# Mutating a nanobody against a Vibrio cupin domain

An aspartate stands out among the leucines, valines and phenylalanines that line this site on a cupin domain-containing protein from Vibrio. The binder is a nanobody (VHH) of 118 residues.

Target sequence: MNLFYEADNHPWEYLGNGLKRKVVSLTKDLMAVHLCFDKGAVGAVYDHTVQEQIGYVVKGSFEVEVDGNKQILNAGDAFMAHRHLEKGAKSLEHDSVLLDLVNPH

Starting binder sequence: QVQLQESGGGLVQAGGSLRLSCAASGTTFEFYEMGWYRQAPGKERELVAGISIVGSTYYADSVKSRFTISRDNAKNTVYLQMNSLKPEDTAVYYCAAIAVSSFPFYYWGQGTQVTVSS

Structure prediction before any mutation:
């Protein structure tokens, strides 16, 4: 049972398209992920199966769009998306990082 | 990079059964949601069944009660048991592995043909 996350013990998983992730924690009801973007890399969701989530900016900055509303988010800022909302993010700085809090169901 | 290889497709008569398998490599499989999608000629790729990281399952209405998705994390494999097959189930079936986050990243297999004759 891992009660603590020690970032240096977890290598990045490279996904492609300028994205990489680390799974911070996974329980039955909660998943936390670090998602790291190259500068200018884009994440987008158009699929209605995505669950409710919170994205918190750990480092760097993002242009985030949720349900047609755009905003620049910096370290310490966050967005929330209900299920079935379209959303996208574009990294504005090298190695910008989100902490993603998602339902694993 | 995640690589996915489907198997188990083929030709079957209506009312028959098939079991599809998808073997994953290059991944920490237990941290991936897995799914089966299908695409018939001239149609969009559609969700058939999915299984979450924690084992929750979901199905398209058109296959509910006939198809069963399962996963074996020790073998890095996801399965689709297809019973009571109908000609309208004819399609190329694709395995998907989803790296879960606020912006999920999808990996796709090359697909396996399922043909259901009347």
């Amino acid at each position: 049972m891992n009660l603590f996350y020690e970032a240096d013990n977890h290598p990045w998983e490279y996904l492609g398209n300028g994205l990489k992730r680390k799974v911070v924690s996974l329980t039955k009801d909660l998943m936390a992920v670090h998602l790291c973007f190259d500068k200018g890399a884009v994440g987008a969701v158009y699929d209605h199966t995505v669950q409710e989530q919170i994205g918190y900016v750990v480092k760097g900055s993002f242009e985030v769009e949720v349900d047609g509303n755009k905003q620049i988010l910096n370290a310490g800022d966050a967005f929330m998306a209900h299920r079935h909302l379209e959303k996208g993010a574009k990294s504005l700085e090298h190695d910008s990082v989100l902490l993603d809090l998602v339902n694993p169901h | 990079q995640v690589q996915l290889q489907e198997s188990g497709g083929g030709l079957v008569q209506a009312g028959g059964s098939l079991r599809l398998s998808c073997a994953a490599s290059g991944t920490t499989f237990e941290f991936y949601e897995m799914g089966w999608y299908r695409q018939a000629p001239g149609k969009e790729r559609e969700l058939v069944a999915g299984i979450s990281i924690v084992g929750s399952t979901y199905y398209a209405d058109s296959v509910k009660s006939r198809f069963t998705i399962s996963r074996d994390n020790a073998k890095n494999t996801v399965y689709l048991q297809m019973n009571s097959l109908k000609p309208e189930d004819t399609a190329v079936y694709y395995c998907a592995a989803i790296a879960v986050s606020s912006f999920p990243f999808y990996y796709w297999g090359q697909g396996t043909q399922v043909t259901v004759s009347s």

All structures and binding changes here are computed, not measured. Numbering runs sequentially along each chain, not by an antibody scheme.

In the starting model, the binder's CDR3 loop reaches that aspartate, target D100, and the hydrophobic residues around it. CDR1 lies by target E13, R21 and L26, and CDR2 by target P104 and H105. Every mutation is in the binder, and each design is compared with the baseline, the best design so far, beginning with the starting sequence.

## Y32→R and I53→F

Is predicted binding lower or higher after Y32→R and I53→F? Much lower. In the baseline, Y32 in CDR1 hydrogen-bonds to and rests against target E13, while I53 in CDR2 touches target L26 and M31. Arginine could in principle pair with the glutamate, but the variant has no reliable placement on the target, and neither mutation can be singled out.

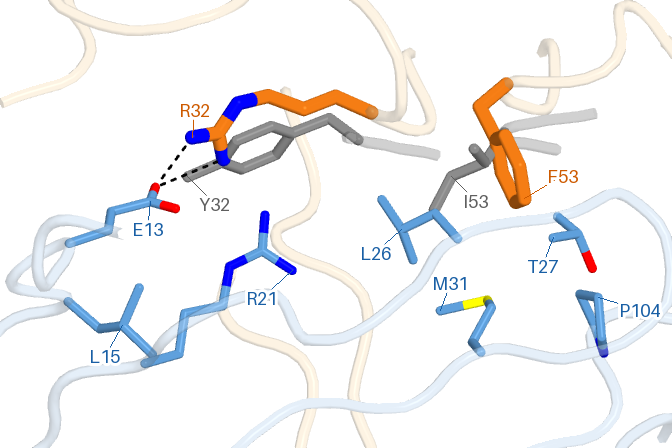
Y32→R and I53→F near target E13, L26 and M31, with old side chains gray, new ones orange and target residues blue. Here and below, any dashes link polar atoms that lie close in one sampled model; the text goes by what most predictions agree on, which may be fewer bonds.

## F105→W

After F105→W, is the binder predicted to hold the target more or less avidly? Apparently neither. Tryptophan at this CDR3 position covers target L15, G16 and N17, as phenylalanine does, and adds a hydrogen bond to the L15 backbone. The larger ring seems to fit without bringing a net benefit.

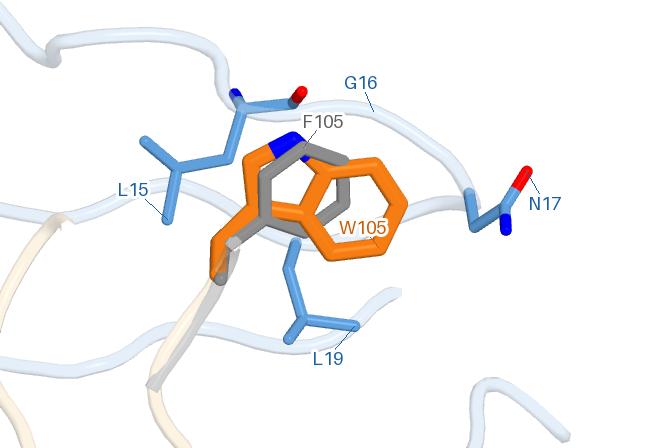
F105→W beside target L15, G16, N17 and L19.

## S56→F and S101→I

Which way does predicted affinity move with S56→F and S101→I? Downward. In CDR2, F56 still touches target H105 but lacks serine's hydrogen bond. In CDR3, I101 gives up target L35 and only grazes target Q53 and V102. Nearby, binder A99, S102 and F103 lose contacts with target R21, K87 and L98, respectively. Extra bulk may unsettle CDR3, though either mutation could be responsible.

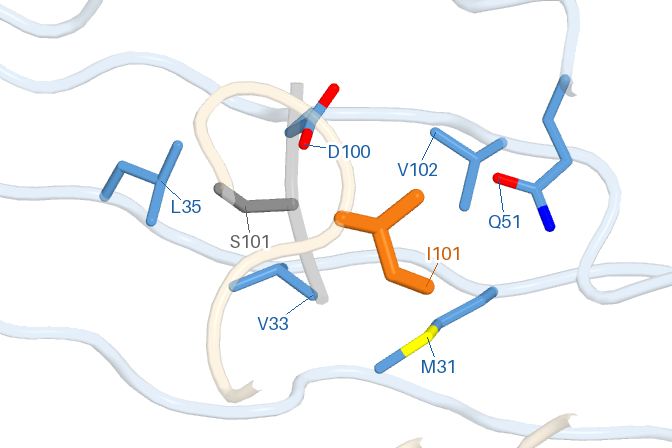
S101→I among target V33, L35, D100 and V102.

## F103→V and F105→H

Is any binding penalty predicted for F103→V and F105→H? Yes, a heavy one. The baseline's F103, in CDR3, nestles in a pocket formed by target L35, G43, A44, F79, K87, G88, A89 and L98, while F105 covers target L15 to N17. With one ring removed and the other made polar, the complex cannot be modelled convincingly. This pair alone cannot show which change matters.

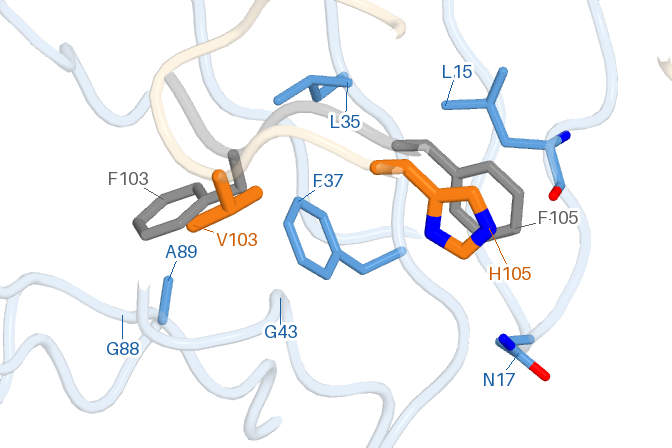
F103→V and F105→H with target L15, N17, L35 and F37.

## F103→V

Does F103→V alone make the modelled binder stickier? No, far less sticky. Again no dependable binding arrangement emerges, so this mutation is enough to account for the previous loss. Valine is hydrophobic, but probably too short to fill the space that phenylalanine occupies between target L35, F79 and L98.

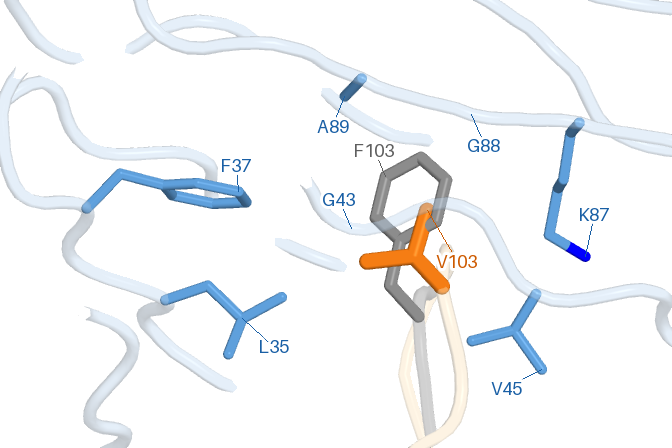
F103→V amid target L35, F37, G43 and A89.

## T27→P

Should we expect T27→P to leave binding intact or change it? The prediction leaves it intact. Threonine and proline at this CDR1 position both just brush target E13, so there seems little to lose. Binder S101 gains a backbone hydrogen bond to target Q53, with no evident payoff.

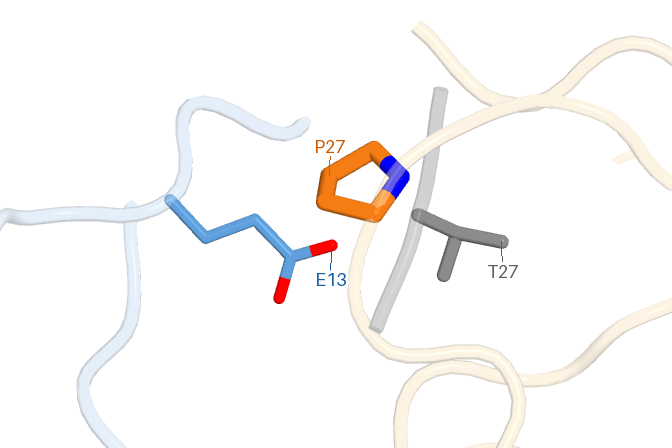
T27→P next to target E13.

## E30→Y and V54→L

Is computed binding lower or higher after E30→Y and V54→L? Essentially the same. In CDR1, tyrosine settles against target L26, which glutamate hardly reaches. In CDR2, leucine keeps valine's contacts with target K28, P104 and H105. Together the larger side chains are tolerated but earn nothing.

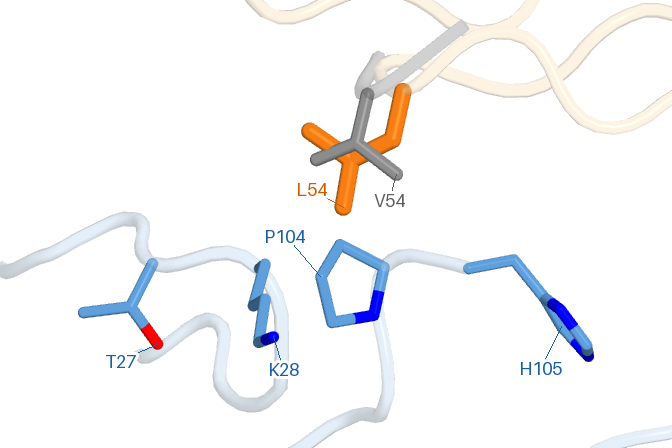
V54→L beside target K28, P104 and H105.

## F103→S and Y106→L

After F103→S and Y106→L, does the modelled binder bind more or less avidly? Far less avidly, it seems, and its position becomes uncertain. Serine is small and polar where the baseline fills a pocket with a ring, and leucine cannot make the hydrogen bond from binder Y106 to target D47. The valine result points toward position 103, but these two CDR3 mutations are not separated.

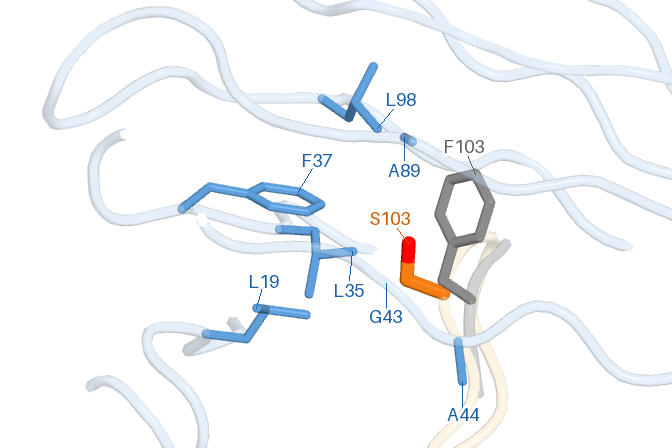
F103→S among target L35, F37, A44 and L98.

## F103→Q

Where does F103→Q take the predicted affinity? Sharply downward, with no trustworthy model of the complex. Glutamine reaches farther than valine, yet its polar amide is probably a poor substitute for a flat, nonpolar ring against target L35, F79 and L98.

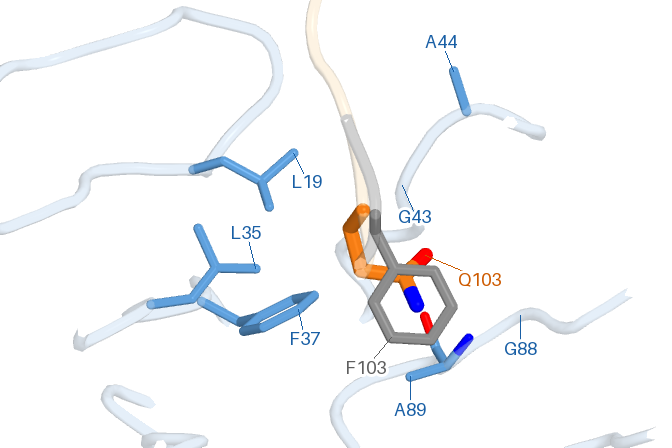
F103→Q near target L35, F37, G43 and A89.

## Y107→K

Does Y107→K carry a predicted binding penalty? Yes. Tyrosine at this CDR3 position leans on target L15 and hydrogen-bonds to its backbone, whereas lysine finds no lasting partner. A flexible, charged chain presumably suits the leucine less well than a ring does. A new hydrogen bond from binder T27 to target E13 does not make up the difference.

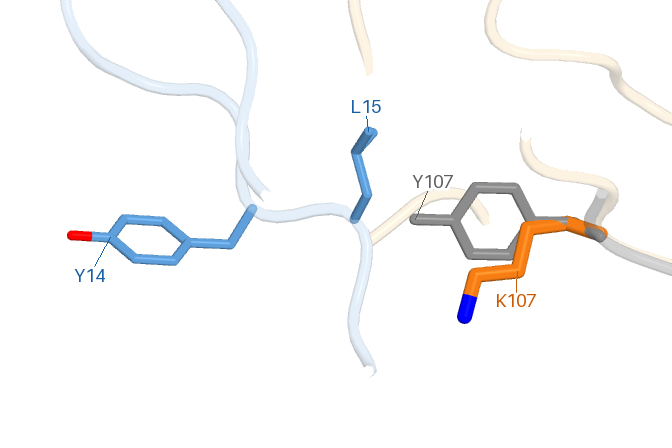
Y107→K beside target Y14 and L15.

## I53→V and F105→Q

Are I53→V and F105→Q predicted to make the binder stickier? Yes, stickier. V53 keeps target L26 and trades target M31 for P104. Q105 keeps target L15, leaves G16, reaches L19 and hydrogen-bonds to N17. Binder T27 also bonds to target E13, while binder A99 loses target R21.

Glutamine may suit this mixed surface by laying its carbon chain on the leucines and offering its amide to the asparagine, but the credit belongs to the pair. Both mutations are carried into the new baseline.

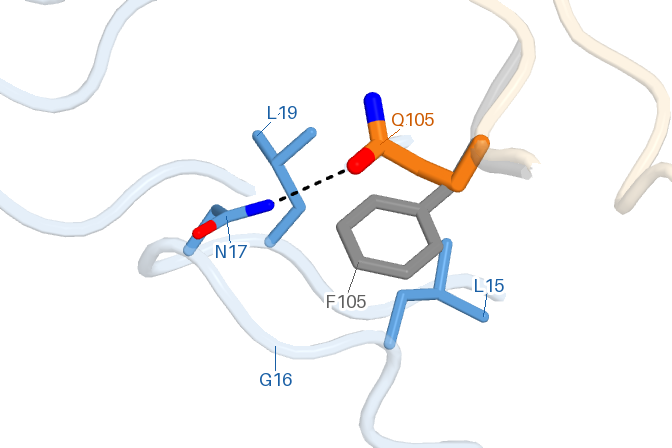
F105→Q with target L15, G16, N17 and L19.

## E30→R

Should we expect binding to survive E30→R unchanged? No, the prediction is far worse, and the binder has no clear resting place. E30 only skims target L26, and tyrosine was tolerated here alongside V54→L, so the contacts do not explain the loss. Charge reversal may play a part.

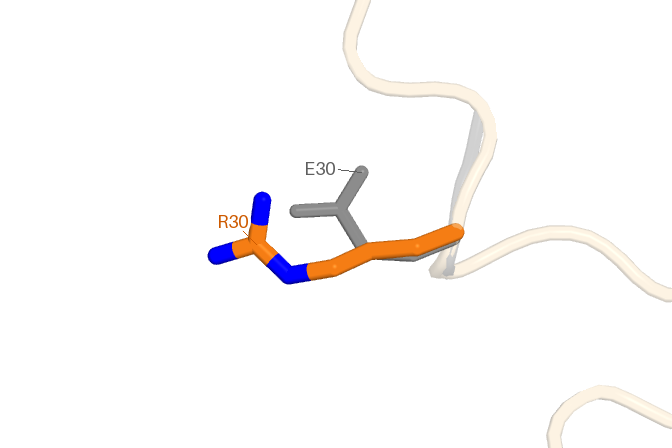
E30→R laid onto the earlier design's pose, with no target residue close enough to draw.

## F103→W

Does F103→W lower or raise predicted binding? It lowers it. Tryptophan stays in the pocket and keeps most of phenylalanine's neighbors, exchanging target L35 for F37 and adding hydrogen bonds to the backbone of target G43 and K87. The loss is milder than with valine or glutamine, which suggests that the pocket favors an aromatic ring but fits the smaller one better.

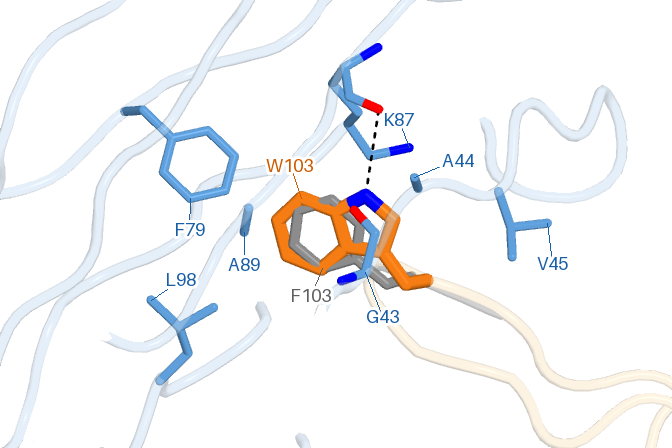
F103→W among target G43, F79, K87 and L98.

## G55→D

With G55→D, is the binder expected to bind more or less avidly? Binding looks unchanged. Neither glycine nor aspartate at this CDR2 position keeps in touch with the target, so the added charge probably faces solvent. Binder Y106 picks up a contact with target H48, to no apparent effect.

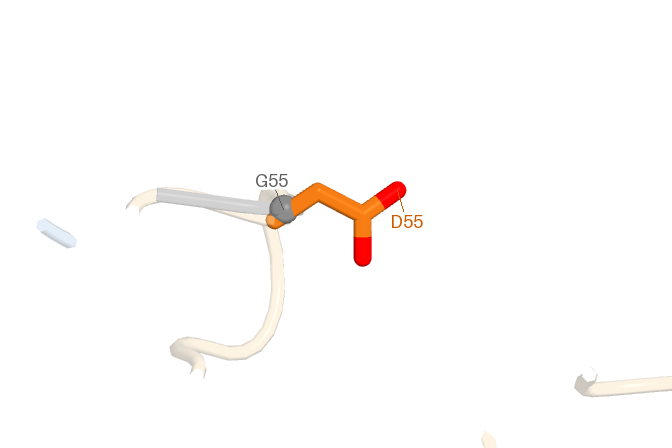
G55→D, with no target residue close enough to draw.

## S102→R and Q105→I

In which direction do S102→R and Q105→I move computed affinity? Downward. In CDR3, S102 bonds to target D100 through both side chain and backbone, and to target K87 through its backbone. Arginine keeps only the backbone bond to D100, although it touches target D100 and Q53 and forms a salt bridge with target E86. I105 retains target L15 and L19 but cannot bond to N17, and binder F103 loses target K87. The lost hydrogen bonds may outweigh the salt bridge, though the two mutations cannot be judged separately.

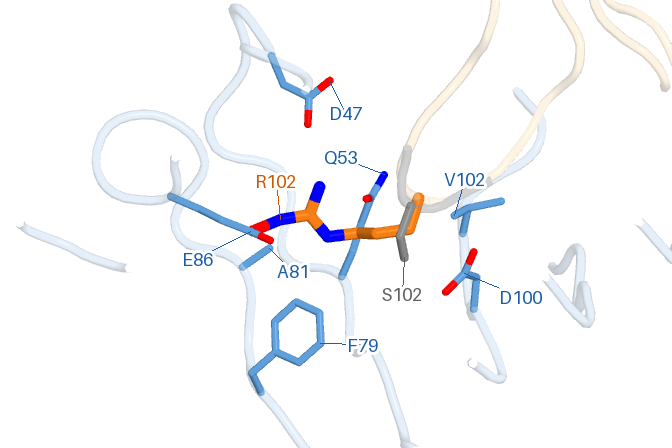
S102→R near target Q53, E86 and D100.

## Y32→P and P104→I

Is there a predicted penalty for Y32→P and P104→I? Yes, a large one, and no credible docking remains. Proline cannot reproduce the hydrogen bond from Y32 to target E13. Binder P104 has no regular target contact, but its rigid ring may shape CDR3 next to F103. Either change could be the cause.

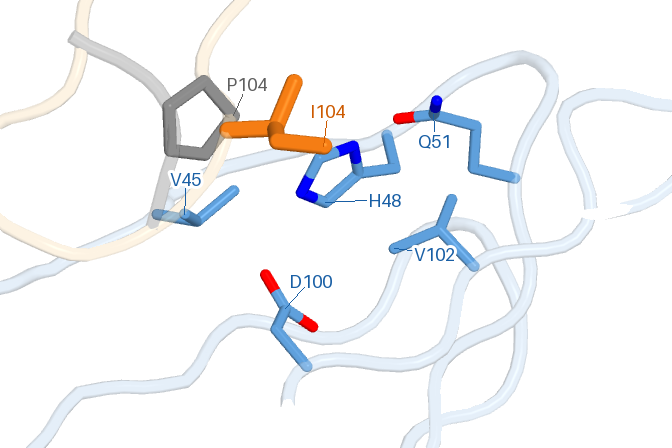
P104→I with target V45, H48, Q51 and D100.

## E33→R

Does E33→R make for a stickier binder in the prediction? Yes, it does. Glutamate at this CDR1 position has no steady partner on the target, whereas arginine hydrogen-bonds to the backbone of target H105. Its length and its hydrogen-bond donors plausibly explain the gain, which comes even though binder V54 loses target K28. R33 joins V53 and Q105 in the baseline.

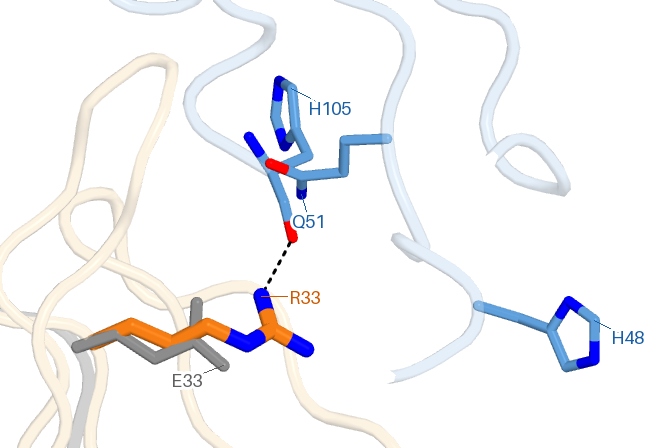
E33→R near target H48, Q51 and H105.

## F103→R

Should we expect F103→R to preserve binding or change it? The prediction changes it, much for the worse. Arginine abandons phenylalanine's pocket contacts and lies against target L19 and V42, probably because burying a charge there is costly. Binder S102 loses its bond to target K87 and its packing against target D100, and binder R33 switches from target H105 to Q51.

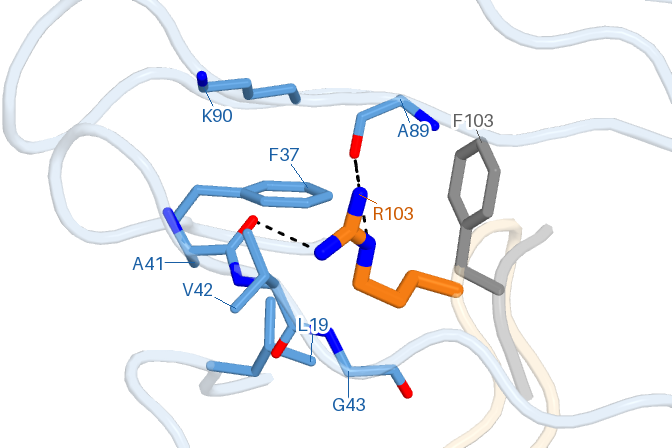
F103→R with target L19, F37, V42 and G43.

## What the target asks of a binder

The best design carries E33→R, I53→V and F105→Q. Its predicted binding is far better than that of the starting binder, and its modelled interface is moderately confident.

Final binder sequence: QVQLQESGGGLVQAGGSLRLSCAASGTTFEFYRMGWYRQAPGKERELVAGISVVGSTYYADSVKSRFTISRDNAKNTVYLQMNSLKPEDTAVYYCAAIAVSSFPQYYWGQGTQVTVSS

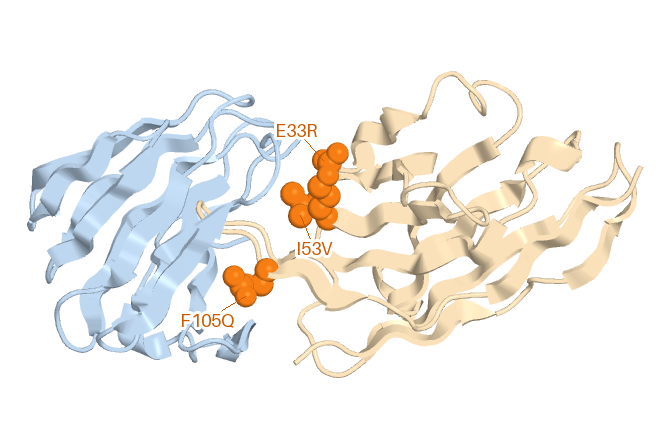
The final complex, with the target pale blue, the binder pale orange and the side chains changed from the start as orange spheres.

Above all, the predictions favor phenylalanine at binder position 103, in the pocket lined by target L35, F79 and L98. Smaller, polar or charged replacements fare very badly, and even tryptophan falls short. They also favor tyrosine at binder 107 beside target L15, and arginine at binder 33 reaching the backbone of target H105.

Paired mutations give softer guidance. In the binder, the predictions favor valine at 53 together with glutamine at 105, which meets both the leucines and N17 of the target. They support keeping Y32 against target E13, proline at 104, and small serines at 56, 101 and 102, facing target H105, L35 and D100, respectively.

Binder positions 27 and 55 tolerate the replacements tried, but sparse contact does not guarantee freedom, as arginine at 30 shows. The predictions favor avoiding that mutation, keeping the pocket filled, and not trading a good fit for extra bulk or a new hydrogen bond.